Side-chain changes in a minibinder against a Cellulomonas STAS domain

An isoleucine near the end of a short helix presents its branched, nonpolar side chain to the binder at this site on a STAS domain-containing protein from Cellulomonas. The binder is an 81-residue, four-helix miniprotein. All structures and binding outcomes here are computed predictions, and none has been measured.

Target sequence: MTSLSAGDGAGLIRADHAAPHRLVMSGEVDLAVVSTLRRELGVDDDPVRLAQALDGVDEVDMTEVTFADSSALGVIGALVLARQRAGVAPLRVVGAGMPVRSVLEISGMAAFLDLR

Starting binder sequence: SPEVEEAARRIAEAGLEIAEKAGDLDPAASIRAALEEVKATPMPLKYLARVLRMLEAILEQGDSEYFRIMRELLERARRSQ

The two are predicted to dock like this:
């Protein structure tokens, strides 16, 4: 085992300037990762403010996600709720591996997503 | 693996049935029910370890913003019926 393997679990959430409609999650997405995102966006814990700062995002890519907890689901949920209130199409989630997809389904979130 | 996909589908269905039957706005109940089904279902160890770790973390974190959002989403869905 190498120390680099331990670092490979470090999480990230990013929006690509070239693809601003797409939010990419990777690694272990937990409270620390979500707090970093909020700090970069200049928002507090309010899910309405988070969704406003991510206005325009219609897709979350979870291909590289290895762990997601209630913090990660909270980001997805904030986007879902904002889109429901706006009356627009459900948020797309793409690339989730089987364990993460199972968690989305078991948690109830999948019922409000377009899982691809 | 087709067997893993089928088992995962059954676990999710069990959670949905409990939520539907209870008429319950408590998403933690669905997760607790599914957690028991995951533990009782033969699954590859790697899949099991990852799913259990995530579900247990979600439950341990308690009344999170995620749970508050889920209660709102479920309430909105009921009013649409």
């Amino acid at each position: 085992m190498t120390s680099l393997s331990a670092g490979d679990g470090a999480g990230l959430i990013r929006a690509d300037h070239a693809a601003p409609h797409r939010l990419v999650m990777s690694g272990e997405v937990d409270l620390a990762v979500v707090s970093t995102l909020r700090r970069e966006l200049g928002v507090d814990d309010d899910p309405v403010r988070l969704a406003q700062a991510l206005d325009g995002v219609d897709e979350v890519d979870m291909t590289e996600v290895t762990f997601a907890d209630s913090s990660a689901l909270g980001v997805i949920g904030a986007l879902v709720l904002a889109r429901q209130r706006a009356g627009v199409a459900p948020l797309r989630v793409v690339g989730a591996g089987m364990p993460v997809r199972s968690v989305l389904e078991i948690s109830g979130m999948a019922a409000f997503l377009d899982l691809r | 693996s087709p067997e893993v996909e089928e088992a995962a589908r059954r676990i999710a269905e069990a959670g949905l049935e409990i939520a539907e039957k209870a008429g319950d706005l408590d998403p933690a109940a669905s997760i607790r029910a599914a957690l028991e089904e995951v533990k009782a279902t033969p699954m590859p160890l790697k899949y099991l370890a990852r799913v259990l770790r995530m579900l247990e973390a979600i439950l341990e974190q308690g009344d999170s913003e995620y749970f508050r959002i889920m209660r709102e989403l479920l309430e909105r869905a009921r009013r649409s019926q």

That isoleucine is target Ile106, which lies on one helix with Met98, Pro99, Ser102 and Val103. Binder helices 1 and 2 approach this helix, and helix 3 runs between it and the target loop holding Phe67. Helix 4 covers the target helix that begins at Ser70 and reaches Phe112. Each mutant is compared with the parent, meaning the best design so far, and all changes are in the binder.

The first mutant combines L55R and A57G in helix 3, and the modelled interface deteriorates sharply. In the parent, Leu55 rests against target Val103 and Ile106, and Ala57 against Phe67. The mutant cannot be placed reliably on the target, so its contacts are unknown. A charge against nonpolar side chains and a flexible glycine within a helix are both plausible causes.

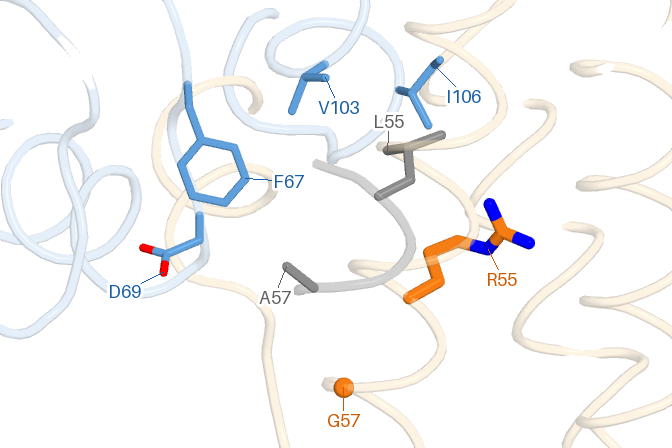
L55R and A57G, laid onto the parent's pose near target Phe67, Val103 and Ile106, with old side chains gray, new ones orange and target residues blue. Throughout, dashed lines are the polar contacts of just the one model drawn; the text follows the consensus of the predictions, so the two can differ.

With E65W and I69V in helix 4, the design is expected to be a weaker binder. Glu65 touches only target Pro47, whereas tryptophan also reaches Arg38, Asp46, Leu50 and Gly74 and hydrogen bonds to Asp45. The shorter Val69 keeps target Gly77 and Leu81 and picks up Pro47, but loses Ala78. The wider footprint brings no net benefit, perhaps because much of the tryptophan's new surroundings is charged.

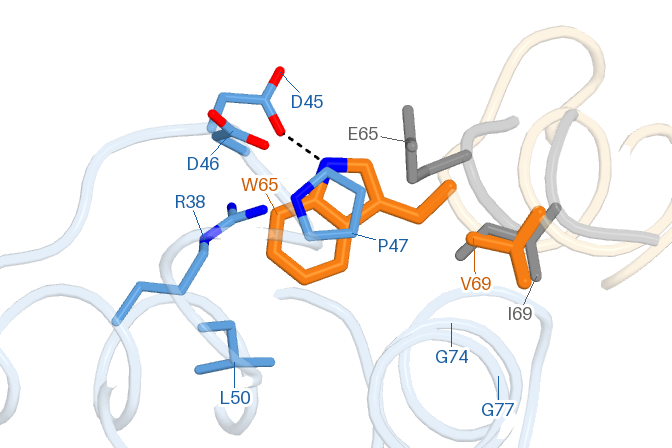
E65W and I69V beside target Arg38, Asp45, Asp46, Pro47, Leu50, Gly74 and Gly77.

E5F and I69F give a poorer predicted binder. Glu5 in helix 1 lies against target Met98, but the phenylalanine replacing it finds no lasting partner. Phe69 retains target Gly77 and Leu81 and loses Ala78, suggesting that a flat ring fits this helical surface less well than isoleucine.

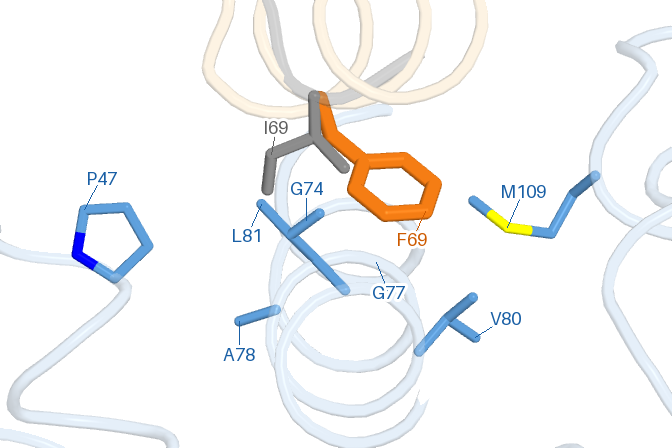
I69F near target Gly77, Ala78 and Leu81.

When A8I is paired with I58Q, the modelled interface deteriorates. Ala8 in helix 1 only grazes target Ser102, while isoleucine meets both Ser102 and Ile106. In helix 3, Ile58 spans target Asp69, Ser70 and Leu73, and glutamine keeps only Asp69. The loss of nonpolar cover at Leu73 may outweigh the added contact, although the larger residue at position 8 could also be at fault.

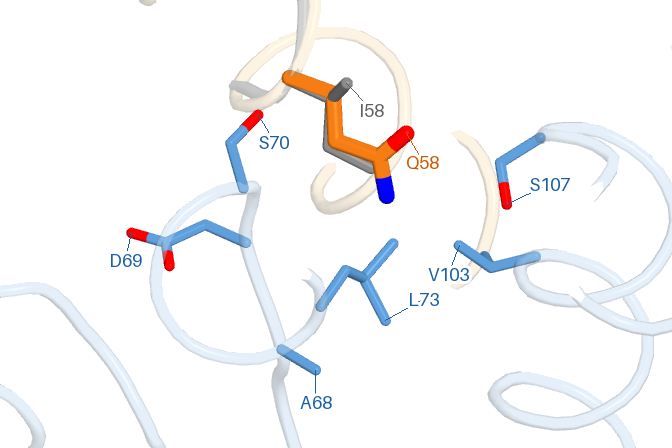
I58Q among target Asp69, Ser70 and Leu73.

A34R with I69T is expected to bind more weakly than the parent. Arg34 in helix 2 preserves the alanine's contact with target Ile106 and adds a hydrogen bond to its backbone. Thr69, smaller and more polar than isoleucine, stays on target Gly77 and Leu81 but loses Ala78. Either change could be responsible, since both bring polar groups to a largely nonpolar surface.

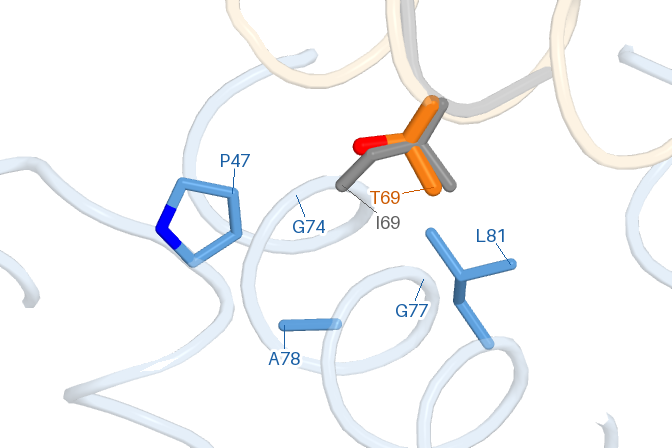
I69T beside target Gly77, Ala78 and Leu81.

The mutant carrying M54F and L74I is a far poorer predicted binder. Met54 in helix 3 normally sits among target Phe67, Ala68, Pro99, Val100 and Val103, and Leu74 in helix 4 meets Phe112. No dependable arrangement of the complex emerges. A rigid ring may not fit where flexible methionine does, but the β-branched Ile74 could also disturb its helix.

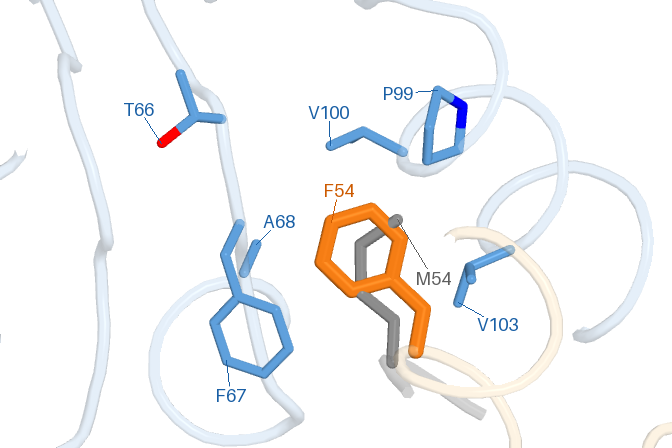
M54F among target Phe67, Ala68, Pro99, Val100 and Val103.

With V51I and L74F, the modelled interface improves. Val51 in helix 3 reaches only target Pro99, and isoleucine extends to Met98 and Ser102 as well. Phe74 keeps the leucine's contact with target Phe112 and adds Gly108. Both changes enlarge a nonpolar side chain, which plausibly tightens the packing, even though binder Tyr47 loses its hydrogen bond to target Ser102. This mutant becomes the parent.

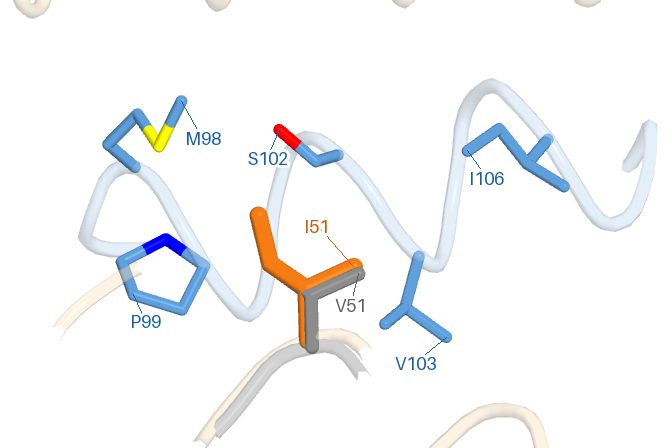
V51I beside target Met98, Pro99 and Ser102.

Adding E37I and R50Q yields a design expected to be a stronger binder. Glu37 in helix 2 has no persistent partner, whereas isoleucine joins the side chains around target Ile106. Gln50 in helix 3 stays on target Pro99 but gives up the arginine's contact and backbone hydrogen bond with Thr66. Extra burial of Ile106 is a reasonable explanation, though the two changes are not tested apart. Both are carried into the new parent.

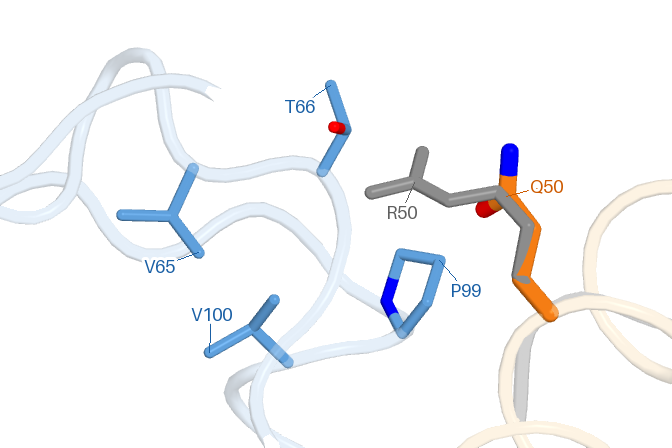
R50Q near target Thr66 and Pro99.

R53K and F74Y leave the modelled interface about as good as before, and the parent is retained. Lys53 in helix 3 still lies against target Phe67 but lacks the arginine's salt bridge to Glu28. Tyr74 meets target Phe112 as phenylalanine does. The salt bridge appears to contribute little, as is common for ion pairs exposed to water.

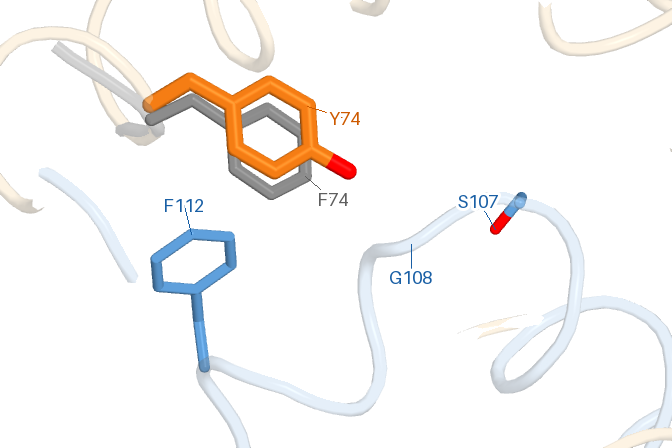
F74Y near target Ser107, Gly108 and Phe112.

For Y66F with F74L, predicted binding is essentially unchanged. Phe66 in helix 4 cannot make the tyrosine's hydrogen bond to target Ser107, but it touches that residue and keeps Ser70, Leu73 and Met109. Leu74 restores the starting side chain and still meets target Phe112. This tolerance hints that V51I supplied the earlier gain, although the accompanying Y66F prevents a firm assignment.

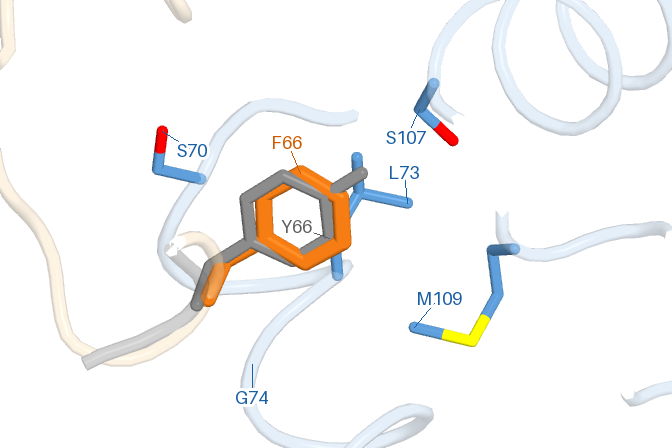
Y66F among target Ser70, Leu73, Ser107 and Met109.

I11V and A19P, both in helix 1, make a poorer predicted binder. Val11 touches target Ser102 and Ile106 as isoleucine does, with less bulk. Ala19 only brushes target Gly108, and proline has no stable contact. Proline lacks the amide hydrogen that a helix needs, so local distortion may explain why neighbouring binder Ile18 loses target Ile106.

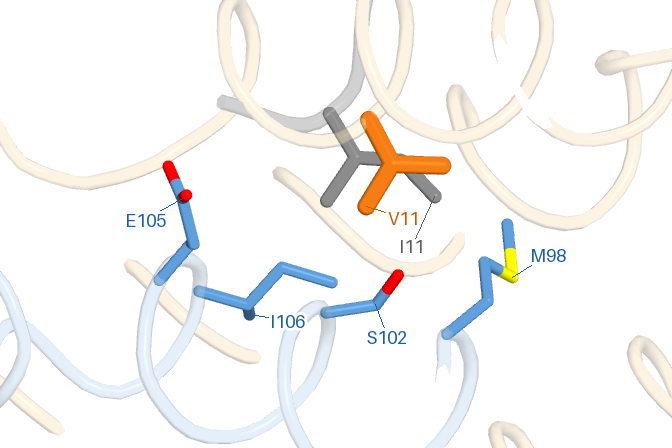
I11V beside target Ser102 and Ile106.

On introducing G15K and A34D, the modelled interface deteriorates severely. Gly15 in helix 1 sits just within reach of target Glu105 and Ile106, and lysine hydrogen bonds to the Ile106 backbone. Asp34 retains only a trace of the alanine's contact with Ile106, while binder Ile11 loses both Ser102 and Ile106. The added bulk and charge seem to pry apart the nonpolar cluster around this target residue.

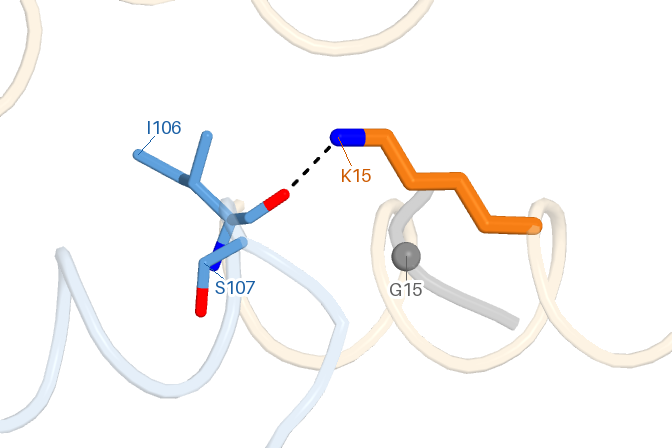
G15K near target Ile106 and Ser107, with the parent laid onto the mutant's pose.

The pair Y47F and R53W in helix 3 is expected to bind about as well as the parent, which stays in place. Phe47 covers target Met98 and Pro99 just as tyrosine does, so the hydroxyl seems dispensable. Trp53 keeps target Phe67 and forfeits the salt bridge to Glu28, which again appears to cost little.

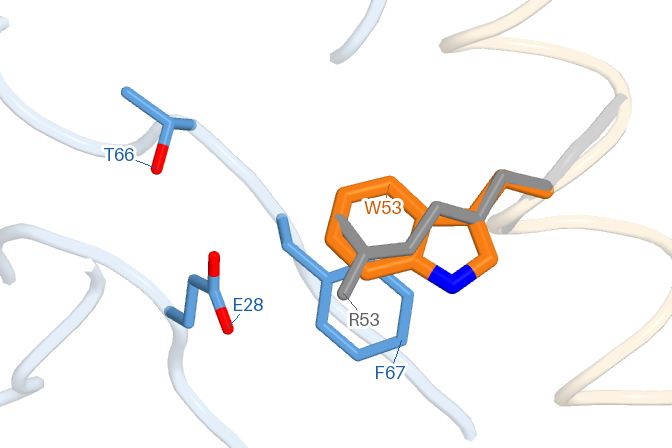
R53W near target Glu28, Thr66 and Phe67.

A7G and A8L in helix 1 produce a mutant expected to be a weaker binder. Gly7 loses the alanine's marginal contact with target Met98, while Leu8 keeps Met98 and adds Ser102. The contacts do not readily explain the decline. Glycine may loosen the helix, or leucine may crowd the interface.

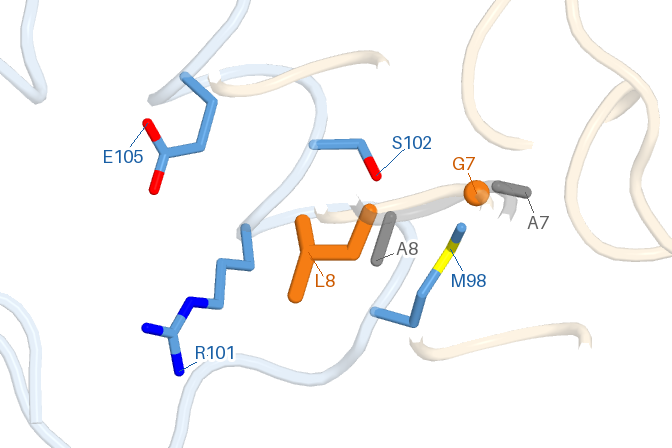
A7G and A8L near target Met98, Arg101, Ser102 and Glu105.

Combining A57V with Y66F makes no clear difference to the modelled interface, and neither is kept. Val57 meets target Phe67 as alanine does. Phe66 again exchanges the hydrogen bond to target Ser107 for simple contact, supporting the inference that the ring matters more than its hydroxyl.

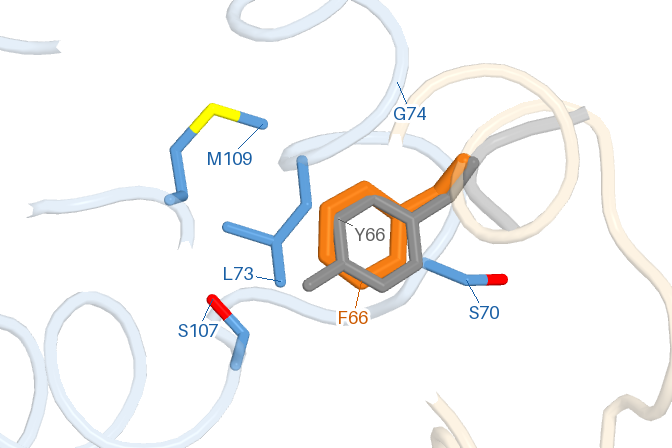
Y66F beside target Ser70, Leu73, Ser107 and Met109.

With A8T and I69T, the result is a poorer predicted binder. Thr8 has only a faint contact with target Met98, which alanine touches fully, and Thr69 again loses Ala78. Every replacement of Ile69 loses that contact and accompanies a decline, as a need for isoleucine's shape would imply. Every replacement of Ala8 also accompanies a decline, but neither position is ever changed alone.

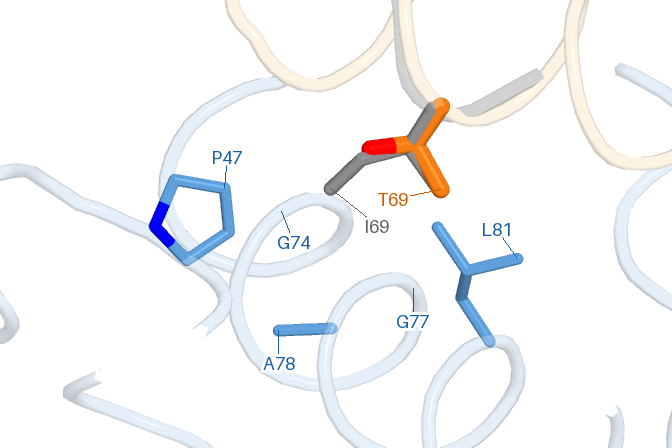
I69T near target Pro47, Gly77, Ala78 and Leu81.

The best design overall carries E37I, R50Q, V51I and L74F. Its interface is modelled with confidence, and it is expected to be a stronger binder than the starting design.

Final binder sequence: SPEVEEAARRIAEAGLEIAEKAGDLDPAASIRAALEIVKATPMPLKYLAQILRMLEAILEQGDSEYFRIMRELFERARRSQ

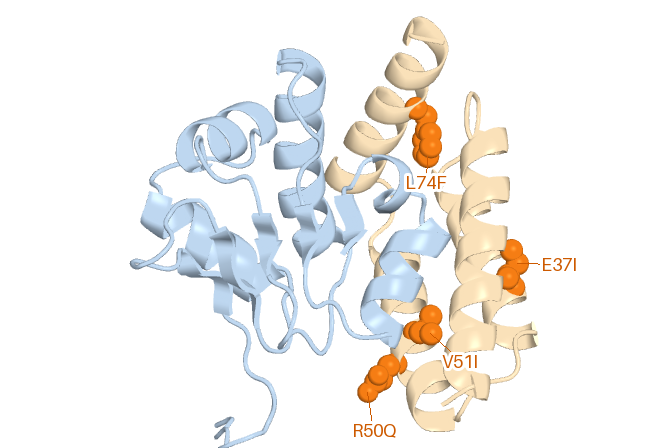
The whole final complex, with the target pale blue, the binder pale orange and the side chains that differ from the start as orange spheres.

The predictions favor close nonpolar coverage of the target helix running from Met98 to Ile106, with the caution that all evidence comes from paired changes. Binder Ile11, Ile18, Ala34, Ile37 and Leu55 surround Ile106, Ile51 covers Met98 and Pro99, and flexible Met54 fits between that helix and the Phe67 loop. Isoleucine is preferred at binder position 58, beside target Ser70, and at position 69, over Gly77, Ala78 and Leu81. Small residues appear to suit binder positions 8, 15 and 34.

Either tyrosine or phenylalanine serves at binder positions 47 and 66, and leucine or an aromatic ring serves at position 74 against target Phe112. The salt bridge to target Glu28 and the hydrogen bond to Ser107 appear optional. The predictions disfavor charged side chains crowding target Val103 and Ile106, a rigid ring at binder position 54, polar replacements for the interface isoleucines, and new glycine or proline within the binder's helices.